Researcher: A glutamate on one strand of the target faces a tyrosine, a lysine and an aspartate of the starting antibody Fv. The target is the dUMP-forming dCTP deaminase of Cytophaga hutchinsonii.

The target sequence is MILSGLEIKDKLGSDIVIEPYDDSRLNPNSYNLRLHNELLVYDNNELDMKKPNTASPLIIPEEGLLLETGKLYLGRTIEYTESHNYVPMLEGRSSIGRLGLFVHVTAGFGDVGFCGFWTLEIFCVHPIRVYPGVEICQIFYHTIEGKYENYKSGKYQHNKGIQPSLLYKDFEK

The starting Fv is VH: EVQLVESGGGLVKPGGSLRLSCAASGYTFDKVYMHWVRQAPGKGLEWIGYILVKSGRSHYNEKFKTRFTISVDKAKNSAYLQMNSLRAEDTAVYYCTRKDVTKKGLEYWGQGTLVTVSS VL: DIQMTQSPSSLSASVGDRVTITCRASEDLYGYLAWYQQKPGKVPKLLIYDASKLQTGVPSRFSGTGSGTDYTLTISSLQPEDVATYFCQQDVDPSNTFGQGTKLEIK

Structure prediction before any mutation:
Amino acid sequence: MILSGLEIKDKLGSDIVIEPYDDSRLNPNSYNLRLHNELLVYDNNELDMKKPNTASPLIIPEEGLLLETGKLYLGRTIEYTESHNYVPMLEGRSSIGRLGLFVHVTAGFGDVGFCGFWTLEIFCVHPIRVYPGVEICQIFYHTIEGKYENYKSGKYQHNKGIQPSLLYKDFEK
Amino acid sequence: EVQLVESGGGLVKPGGSLRLSCAASGYTFDKVYMHWVRQAPGKGLEWIGYILVKSGRSHYNEKFKTRFTISVDKAKNSAYLQMNSLRAEDTAVYYCTRKDVTKKGLEYWGQGTLVTVSS
Amino acid sequence: DIQMTQSPSSLSASVGDRVTITCRASEDLYGYLAWYQQKPGKVPKLLIYDASKLQTGVPSRFSGTGSGTDYTLTISSLQPEDVATYFCQQDVDPSNTFGQGTKLEIK
């Protein structure tokens, strides 16, 4: 089952944390999260899944930044979230997607117990000007059935910034 | 009316421990953050940490994380600050303050309790 | 952590003057900035939240402006009871950092 927006609000301070919180971003079945002004762009056009690919910061100014097609931008949410006893999930918003701006979220199907800022994978099919603070995605919460393990020490727990891929660590035995 | 009353301050020697209390009244003690903030004499405000009353989860300023612990007792409508390994620089007035989980800013403050750490 | 720097550290002004106090953050706050007033011998009091929204019961001579990393508290016509230390505070992440304070005195 998915929590309604009223149930998300009722769970604030217990199983759900959203900071900063504002009622204006609460939807009937989700909560809108906003884009932080910092992006990362991988330094090289060719990436290797076995290597720690380096990335450089890029700041979205208040007047907006024109994103280029064919590039991956890593962003993060402004909001810090916690999810306990519920599976957090992020999805893009239809208004954003209809501009050809696509947001995949790192672990868009999140684990119970995740705490932190969400890393966003952003790309576009037309050059698009983006602005800091835009409500770029939404979070919603599923109930989970059965015994489960909490996300306590995963690669991304309590992250404070944008986290590039750590896949290369899976090849380090 | 919302009221917060700190107690438990006093004189303590370096290396000692002290437990501060914050008694809350005038609201339902559940969907709030209870913060601790301190102010050394003649200095500014320094955030220590908060606790989510309903869940009991807490977050700390890294400066204090190893020595200070925030807790709640829902039955007594109270929050606590346990301070260990106290140092002279911990001499300050300690405030409890609350924030509703849906609101912004620290709306309600206690009167503060003075902690003096000296030999 | 987000660093918060206030300017000036102290100032003196006359009753009726327009007073401004600034707060600069090391990162964008997205408007999540609060201002507090602490009168001598009193506890802090919330004045402004969300950069510009006046807390209930605060006189309209107080106002807040700003965005991004730069925020300003303004007192349009200084009154004798406004003698206090003023603090900004970011509220955009769990760490809740305060500025160092600005002491305001009457000449």

Modeller: That is target Glu19, with numbering sequential along each chain, heavy and light included. The structures and binding effects here, however plausible, are computed rather than measured.

Researcher: Is binding preserved, improved or reduced following light Tyr30→Trp?

Modeller: Reduced, in the prediction. In CDR-L1, Tyr30 lies against target His36, Asn37 and Ile78 and hydrogen-bonds to Asn37, including its backbone. Trp reaches Pro132 and Gly133 and bonds to His36, but gives up the Asn37 bonds. Light Ser67 also loses its bond to target Glu62. Extra surface apparently cannot replace a well-placed hydroxyl.

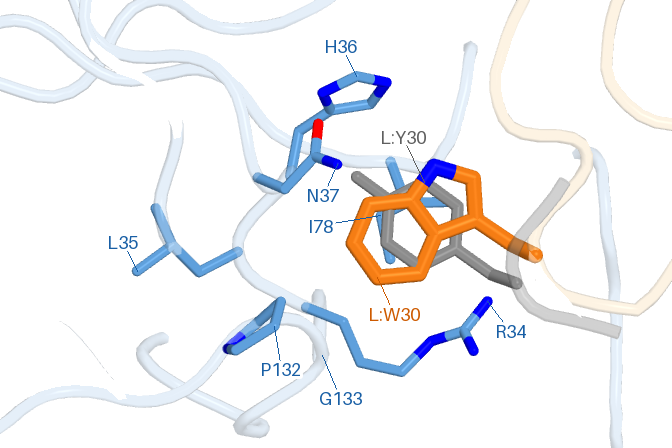
Light Tyr30→Trp near target His36, Asn37 and Ile78, with the old side chain gray, the new one orange and target residues blue. These views use one predicted model apiece and draw its polar contacts as dashes; a bond that most other predictions lack is treated as absent in the text.

Researcher: Does light Asn96→Gln hurt or help?

Modeller: It helps predicted binding, and this design becomes the incumbent. Neither amide keeps a steady hold on the target from this CDR-L3 position, so the contacts don't explain the gain.

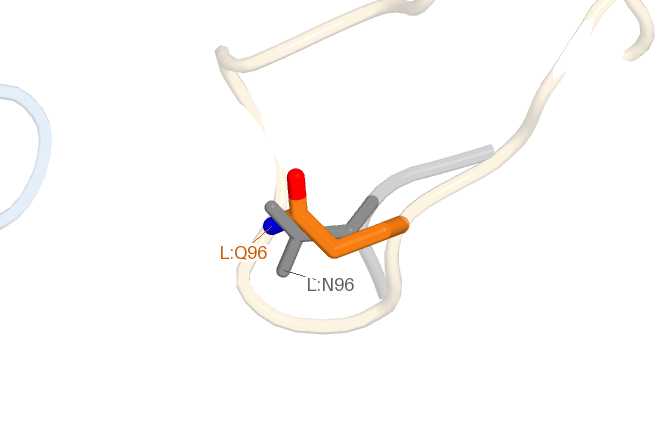
Light Asn96→Gln, with no target residue close enough to be drawn.

Researcher: Would light Tyr30→Leu be preferred over the incumbent?

Modeller: No, the incumbent is predicted to bind far better. Leu keeps only His36, losing Ile78, Pro132 and the Asn37 backbone bond. Heavy Ser55 gains a backbone bond to target Gly13, but heavy Arg57, heavy His59 and light Tyr32 lose contacts with target Glu82, Tyr80 and Arg25 respectively. The ring and hydroxyl may steady the whole interface.

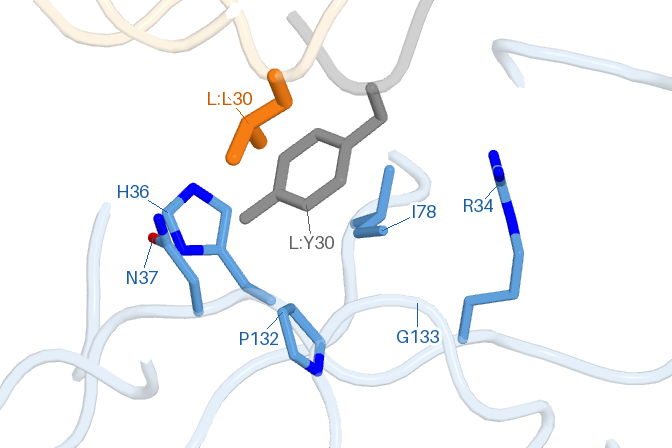
Light Tyr30→Leu near target His36, Asn37, Ile78 and Pro132.

Researcher: Should light Tyr32→Phe be avoided?

Modeller: Yes, modelled binding drops. This CDR-L1 tyrosine rests on target Pro20 and Arg34 and hydrogen-bonds to Arg25 and Arg34. Phe keeps the packing but lacks the hydroxyl and its bonds, suggesting that these arginines want an oxygen partner.

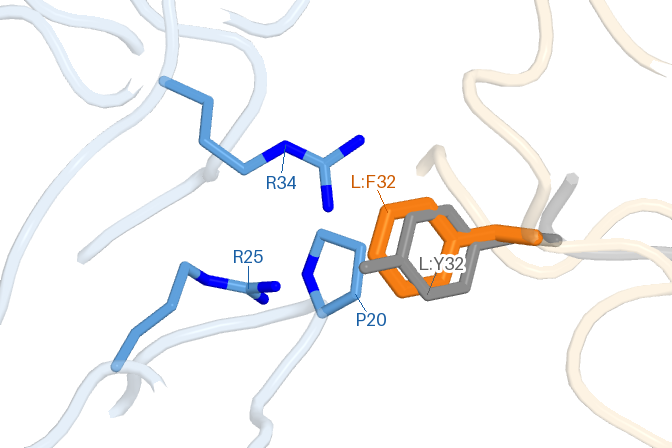
Light Tyr32→Phe near target Pro20, Arg25 and Arg34.

Researcher: What happens to binding with heavy Ser55→His and heavy Arg57→Lys together?

Modeller: It is predicted to fall sharply. In CDR-H2, Ser55 only grazes target Gly13 and Ser14, whereas His leans on Ser14 and His84. Arg57 forms a salt bridge with Glu82, bonds to the Ser14 backbone, and both bonds to and lies against His84. Lys merely touches Glu82 and bonds to His158. Losing arginine's branched network is a plausible cause, though the changes aren't separated.

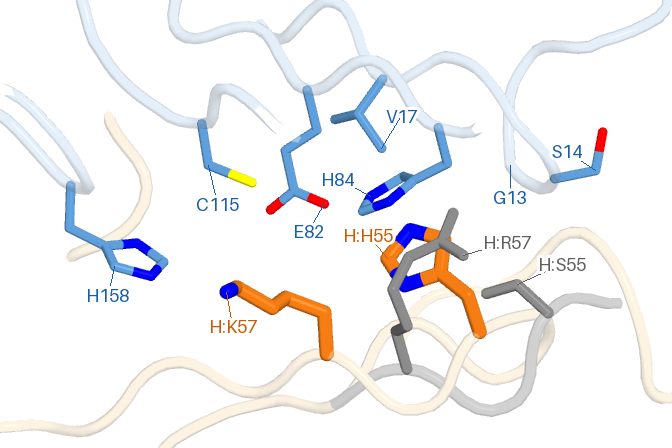
Heavy Ser55→His and Arg57→Lys near target Ser14, Glu82, His84 and His158.

Researcher: Is light Tyr32→Ile a help or a hindrance?

Modeller: A hindrance to predicted binding. Ile retains target Pro20 but loses both arginines, and new packing between heavy Lys104 and target Asp22 doesn't compensate. As with Phe, a hydrocarbon seems a poor partner for these charges.

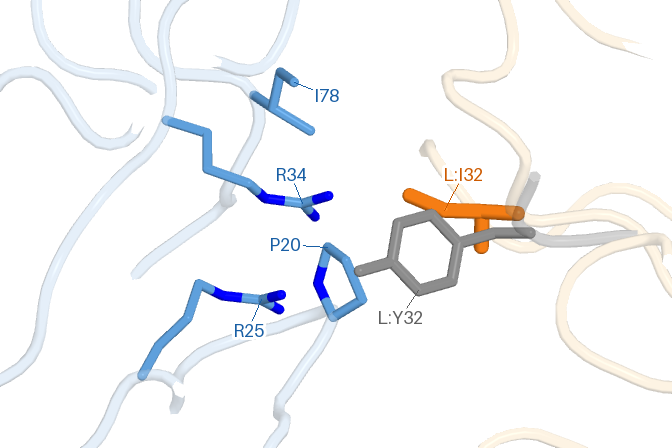
Light Tyr32→Ile near target Pro20, Arg25 and Arg34.

Researcher: Would you choose heavy Ser55→Leu over the incumbent?

Modeller: No, their predicted binding is about the same, so the incumbent stays. Leu settles against target His84, while heavy Arg57 loses its bond and packing there. One contact seems simply to replace another.

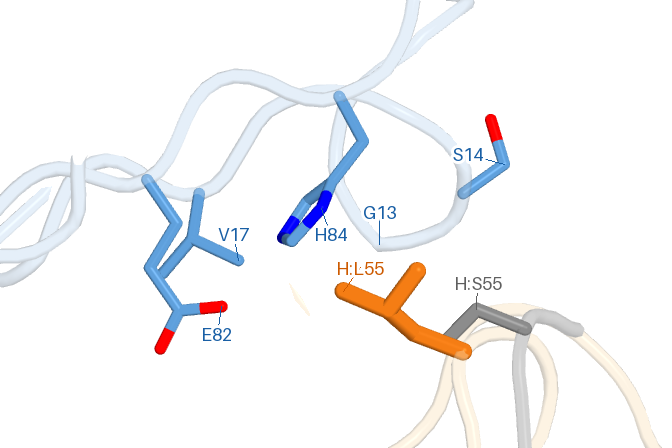
Heavy Ser55→Leu near target Gly13, Ser14 and His84.

Researcher: Is heavy Leu52→Tyr a change to avoid?

Modeller: Yes, computed binding falls steeply. Leu52, in CDR-H2, sits against target Gly13. With Tyr, no reliable arrangement of the complex emerges. A glycine lets its partner come close to the backbone, so there may be no room for a ring.

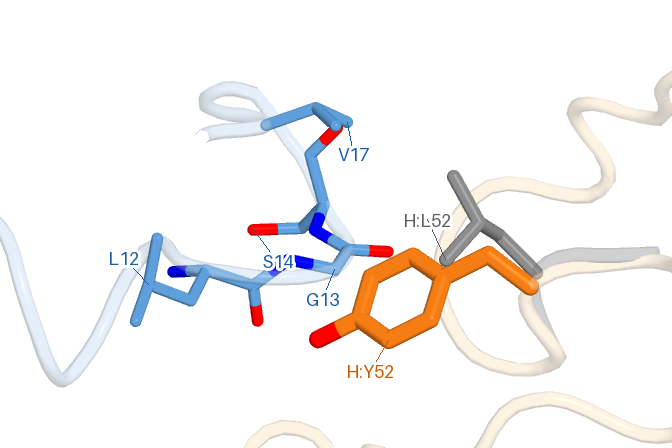
Heavy Leu52→Tyr, laid onto the earlier design's pose, near target Leu12, Gly13 and Ser14.

Researcher: Do heavy Ser55→Glu and light Asp91→Glu together preserve, improve or reduce binding?

Modeller: They improve it in the prediction, and both join Gln96 in the incumbent. Heavy Glu55 makes fuller contact with target Ser14 than Ser did, although it approaches the like charge of Asp15. In CDR-L3, Asp91 sits near target Glu19, whereas Glu91 loses that unfavorable pairing and brushes Pro20. Light Tyr32 also gains packing and a bond with target Asp22, while no longer resting on Arg34. Eased repulsion or better packing could contribute, but neither change can be credited alone.

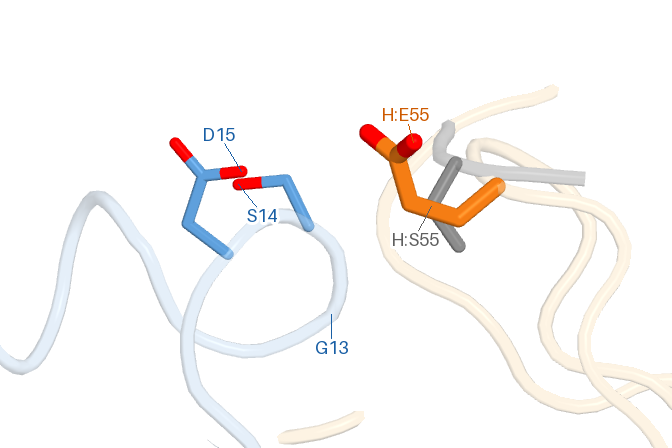
Heavy Ser55→Glu near target Gly13, Ser14 and Asp15.

Researcher: Does heavy Lys54→Ser hurt or help?

Modeller: Neither, as modelled, and Lys stays. Both side chains touch target Ser14 from CDR-H2. Lysine has no salt bridge here, so its length and charge appear dispensable.

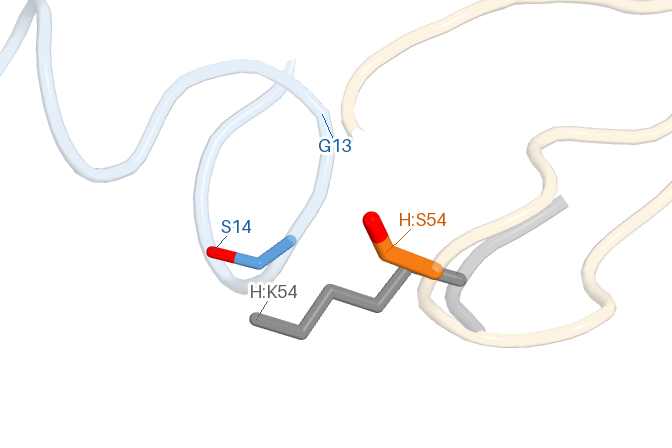
Heavy Lys54→Ser near target Gly13 and Ser14.

Researcher: Would heavy Arg57→Asn with light Val92→Ile be preferred?

Modeller: No, the incumbent's expected binding is far stronger. The variant has no convincing placement on the target. Val92, in CDR-L3, only skims target Pro20 and Ile78, while Arg57 links Ser14, Glu82 and His84. Short, neutral Asn probably cannot span them, though a cost from Ile isn't excluded.

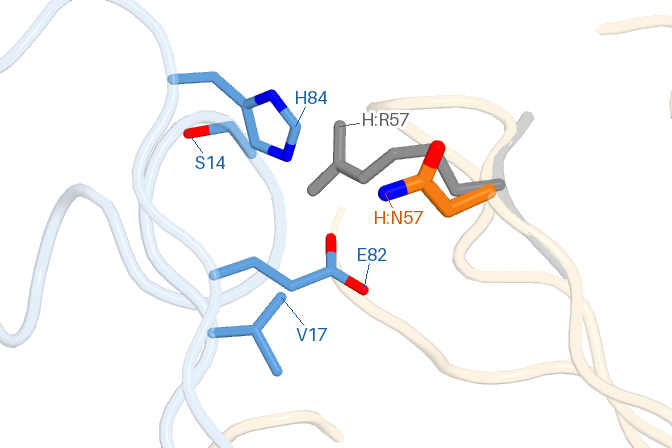
Heavy Arg57→Asn, laid onto the earlier design's pose, near target Ser14, Glu82 and His84.

Researcher: Should light Tyr32→Arg with light Val92→Ile be avoided?

Modeller: Yes, predicted binding drops heavily. Ile92 fits more closely than Val against target Pro20 and Ile78. Arg32 keeps Pro20 but loses tyrosine's bonds to Asp22, Arg25 and Arg34, and heavy Lys104 lets go of the target's Tyr21 backbone. A positive charge beside the arginines is a likely liability, but Ile92 is never tested alone.

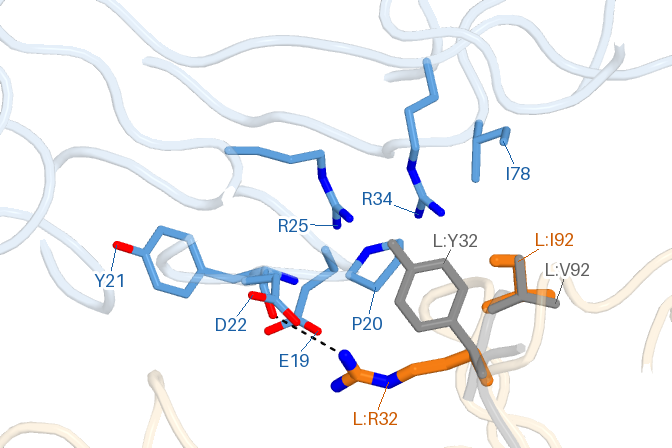
Light Tyr32→Arg and Val92→Ile near target Pro20, Asp22, Arg25, Arg34 and Ile78.

Researcher: How does binding fare following heavy Lys31→Leu and light Tyr30→Glu?

Modeller: It is greatly reduced in the prediction, and the complex's arrangement becomes uncertain. Lys31, in CDR-H1, forms a salt bridge and a backbone bond with target Asp10, which Leu's side chain cannot supply. Glu30 lacks the ring that covers target His36, Asn37, Ile78 and Pro132. Either loss could be responsible, or both.

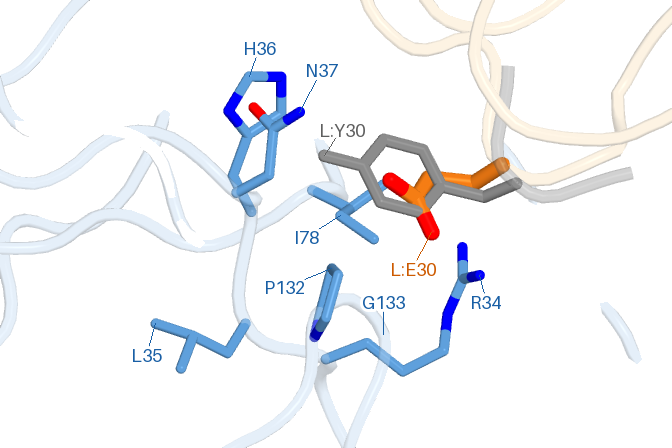
Light Tyr30→Glu near target His36, Asn37, Ile78 and Pro132.

Researcher: Does light Tyr32→Glu hurt or help?

Modeller: It helps predicted binding and enters the incumbent. Glu keeps target Pro20, gives up Asp22, and replaces the hydrogen bonds to Arg25 and Arg34 with salt bridges. Heavy Tyr50 now bonds to and rests on target Glu19, while heavy Lys99 loses its salt bridge there. Heavy Lys104 loses the Tyr21 backbone bond and nears Arg25's like charge. Charge pairing probably outweighs those costs, which fits the poorer predictions with Phe, Ile and Arg.

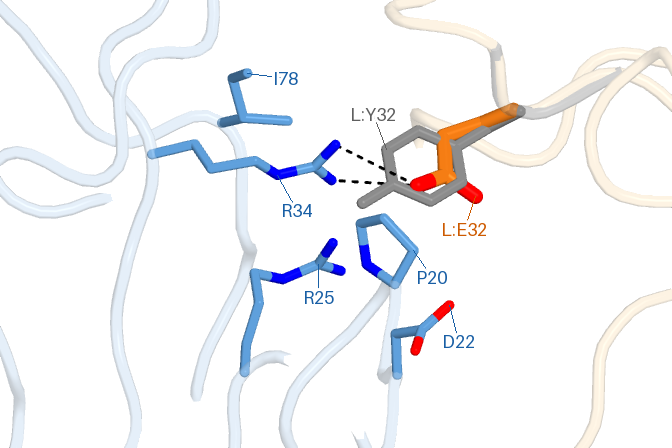
Light Tyr32→Glu near target Pro20, Asp22, Arg25 and Arg34.

Researcher: Which design is best overall?

Modeller: That one, carrying heavy Ser55→Glu with light Tyr32→Glu, Asp91→Glu and Asn96→Gln. It is predicted to bind far better than the start, with a confidently modelled interface.

Its sequence is VH: EVQLVESGGGLVKPGGSLRLSCAASGYTFDKVYMHWVRQAPGKGLEWIGYILVKEGRSHYNEKFKTRFTISVDKAKNSAYLQMNSLRAEDTAVYYCTRKDVTKKGLEYWGQGTLVTVSS VL: DIQMTQSPSSLSASVGDRVTITCRASEDLYGELAWYQQKPGKVPKLLIYDASKLQTGVPSRFSGTGSGTDYTLTISSLQPEDVATYFCQQEVDPSQTFGQGTKLEIK

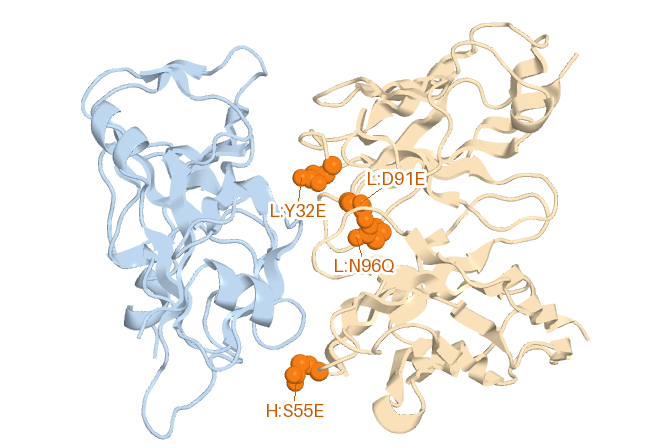
The whole final complex, with the target pale blue, the binder pale orange and side chains that differ from the start as orange spheres.

Researcher: What does this target want from a binder?

Modeller: The predictions favor a carboxylate at light 32, facing target Arg25 and Arg34, and tyrosine at light 30, covering His36 and Ile78 while bonding to Asn37. They favor leucine at heavy 52, near Gly13. They also support keeping heavy Arg57 for Ser14, Glu82 and His84, and heavy Lys31 for Asp10, although those are only replaced in paired changes. Heavy Tyr33 and Tyr50 hold target Glu19 in the final model but are never varied.

Heavy 54 and 55 tolerate some variety. Glutamates at heavy 55 and light 91 are favored as a pair, and light Gln96 is favored for reasons the contacts don't reveal. The predictions argue against a hydrophobic residue, and probably a positive one, facing the arginines, against a bulky ring at heavy 52, and against trading well-placed hydrogen bonds for more packing.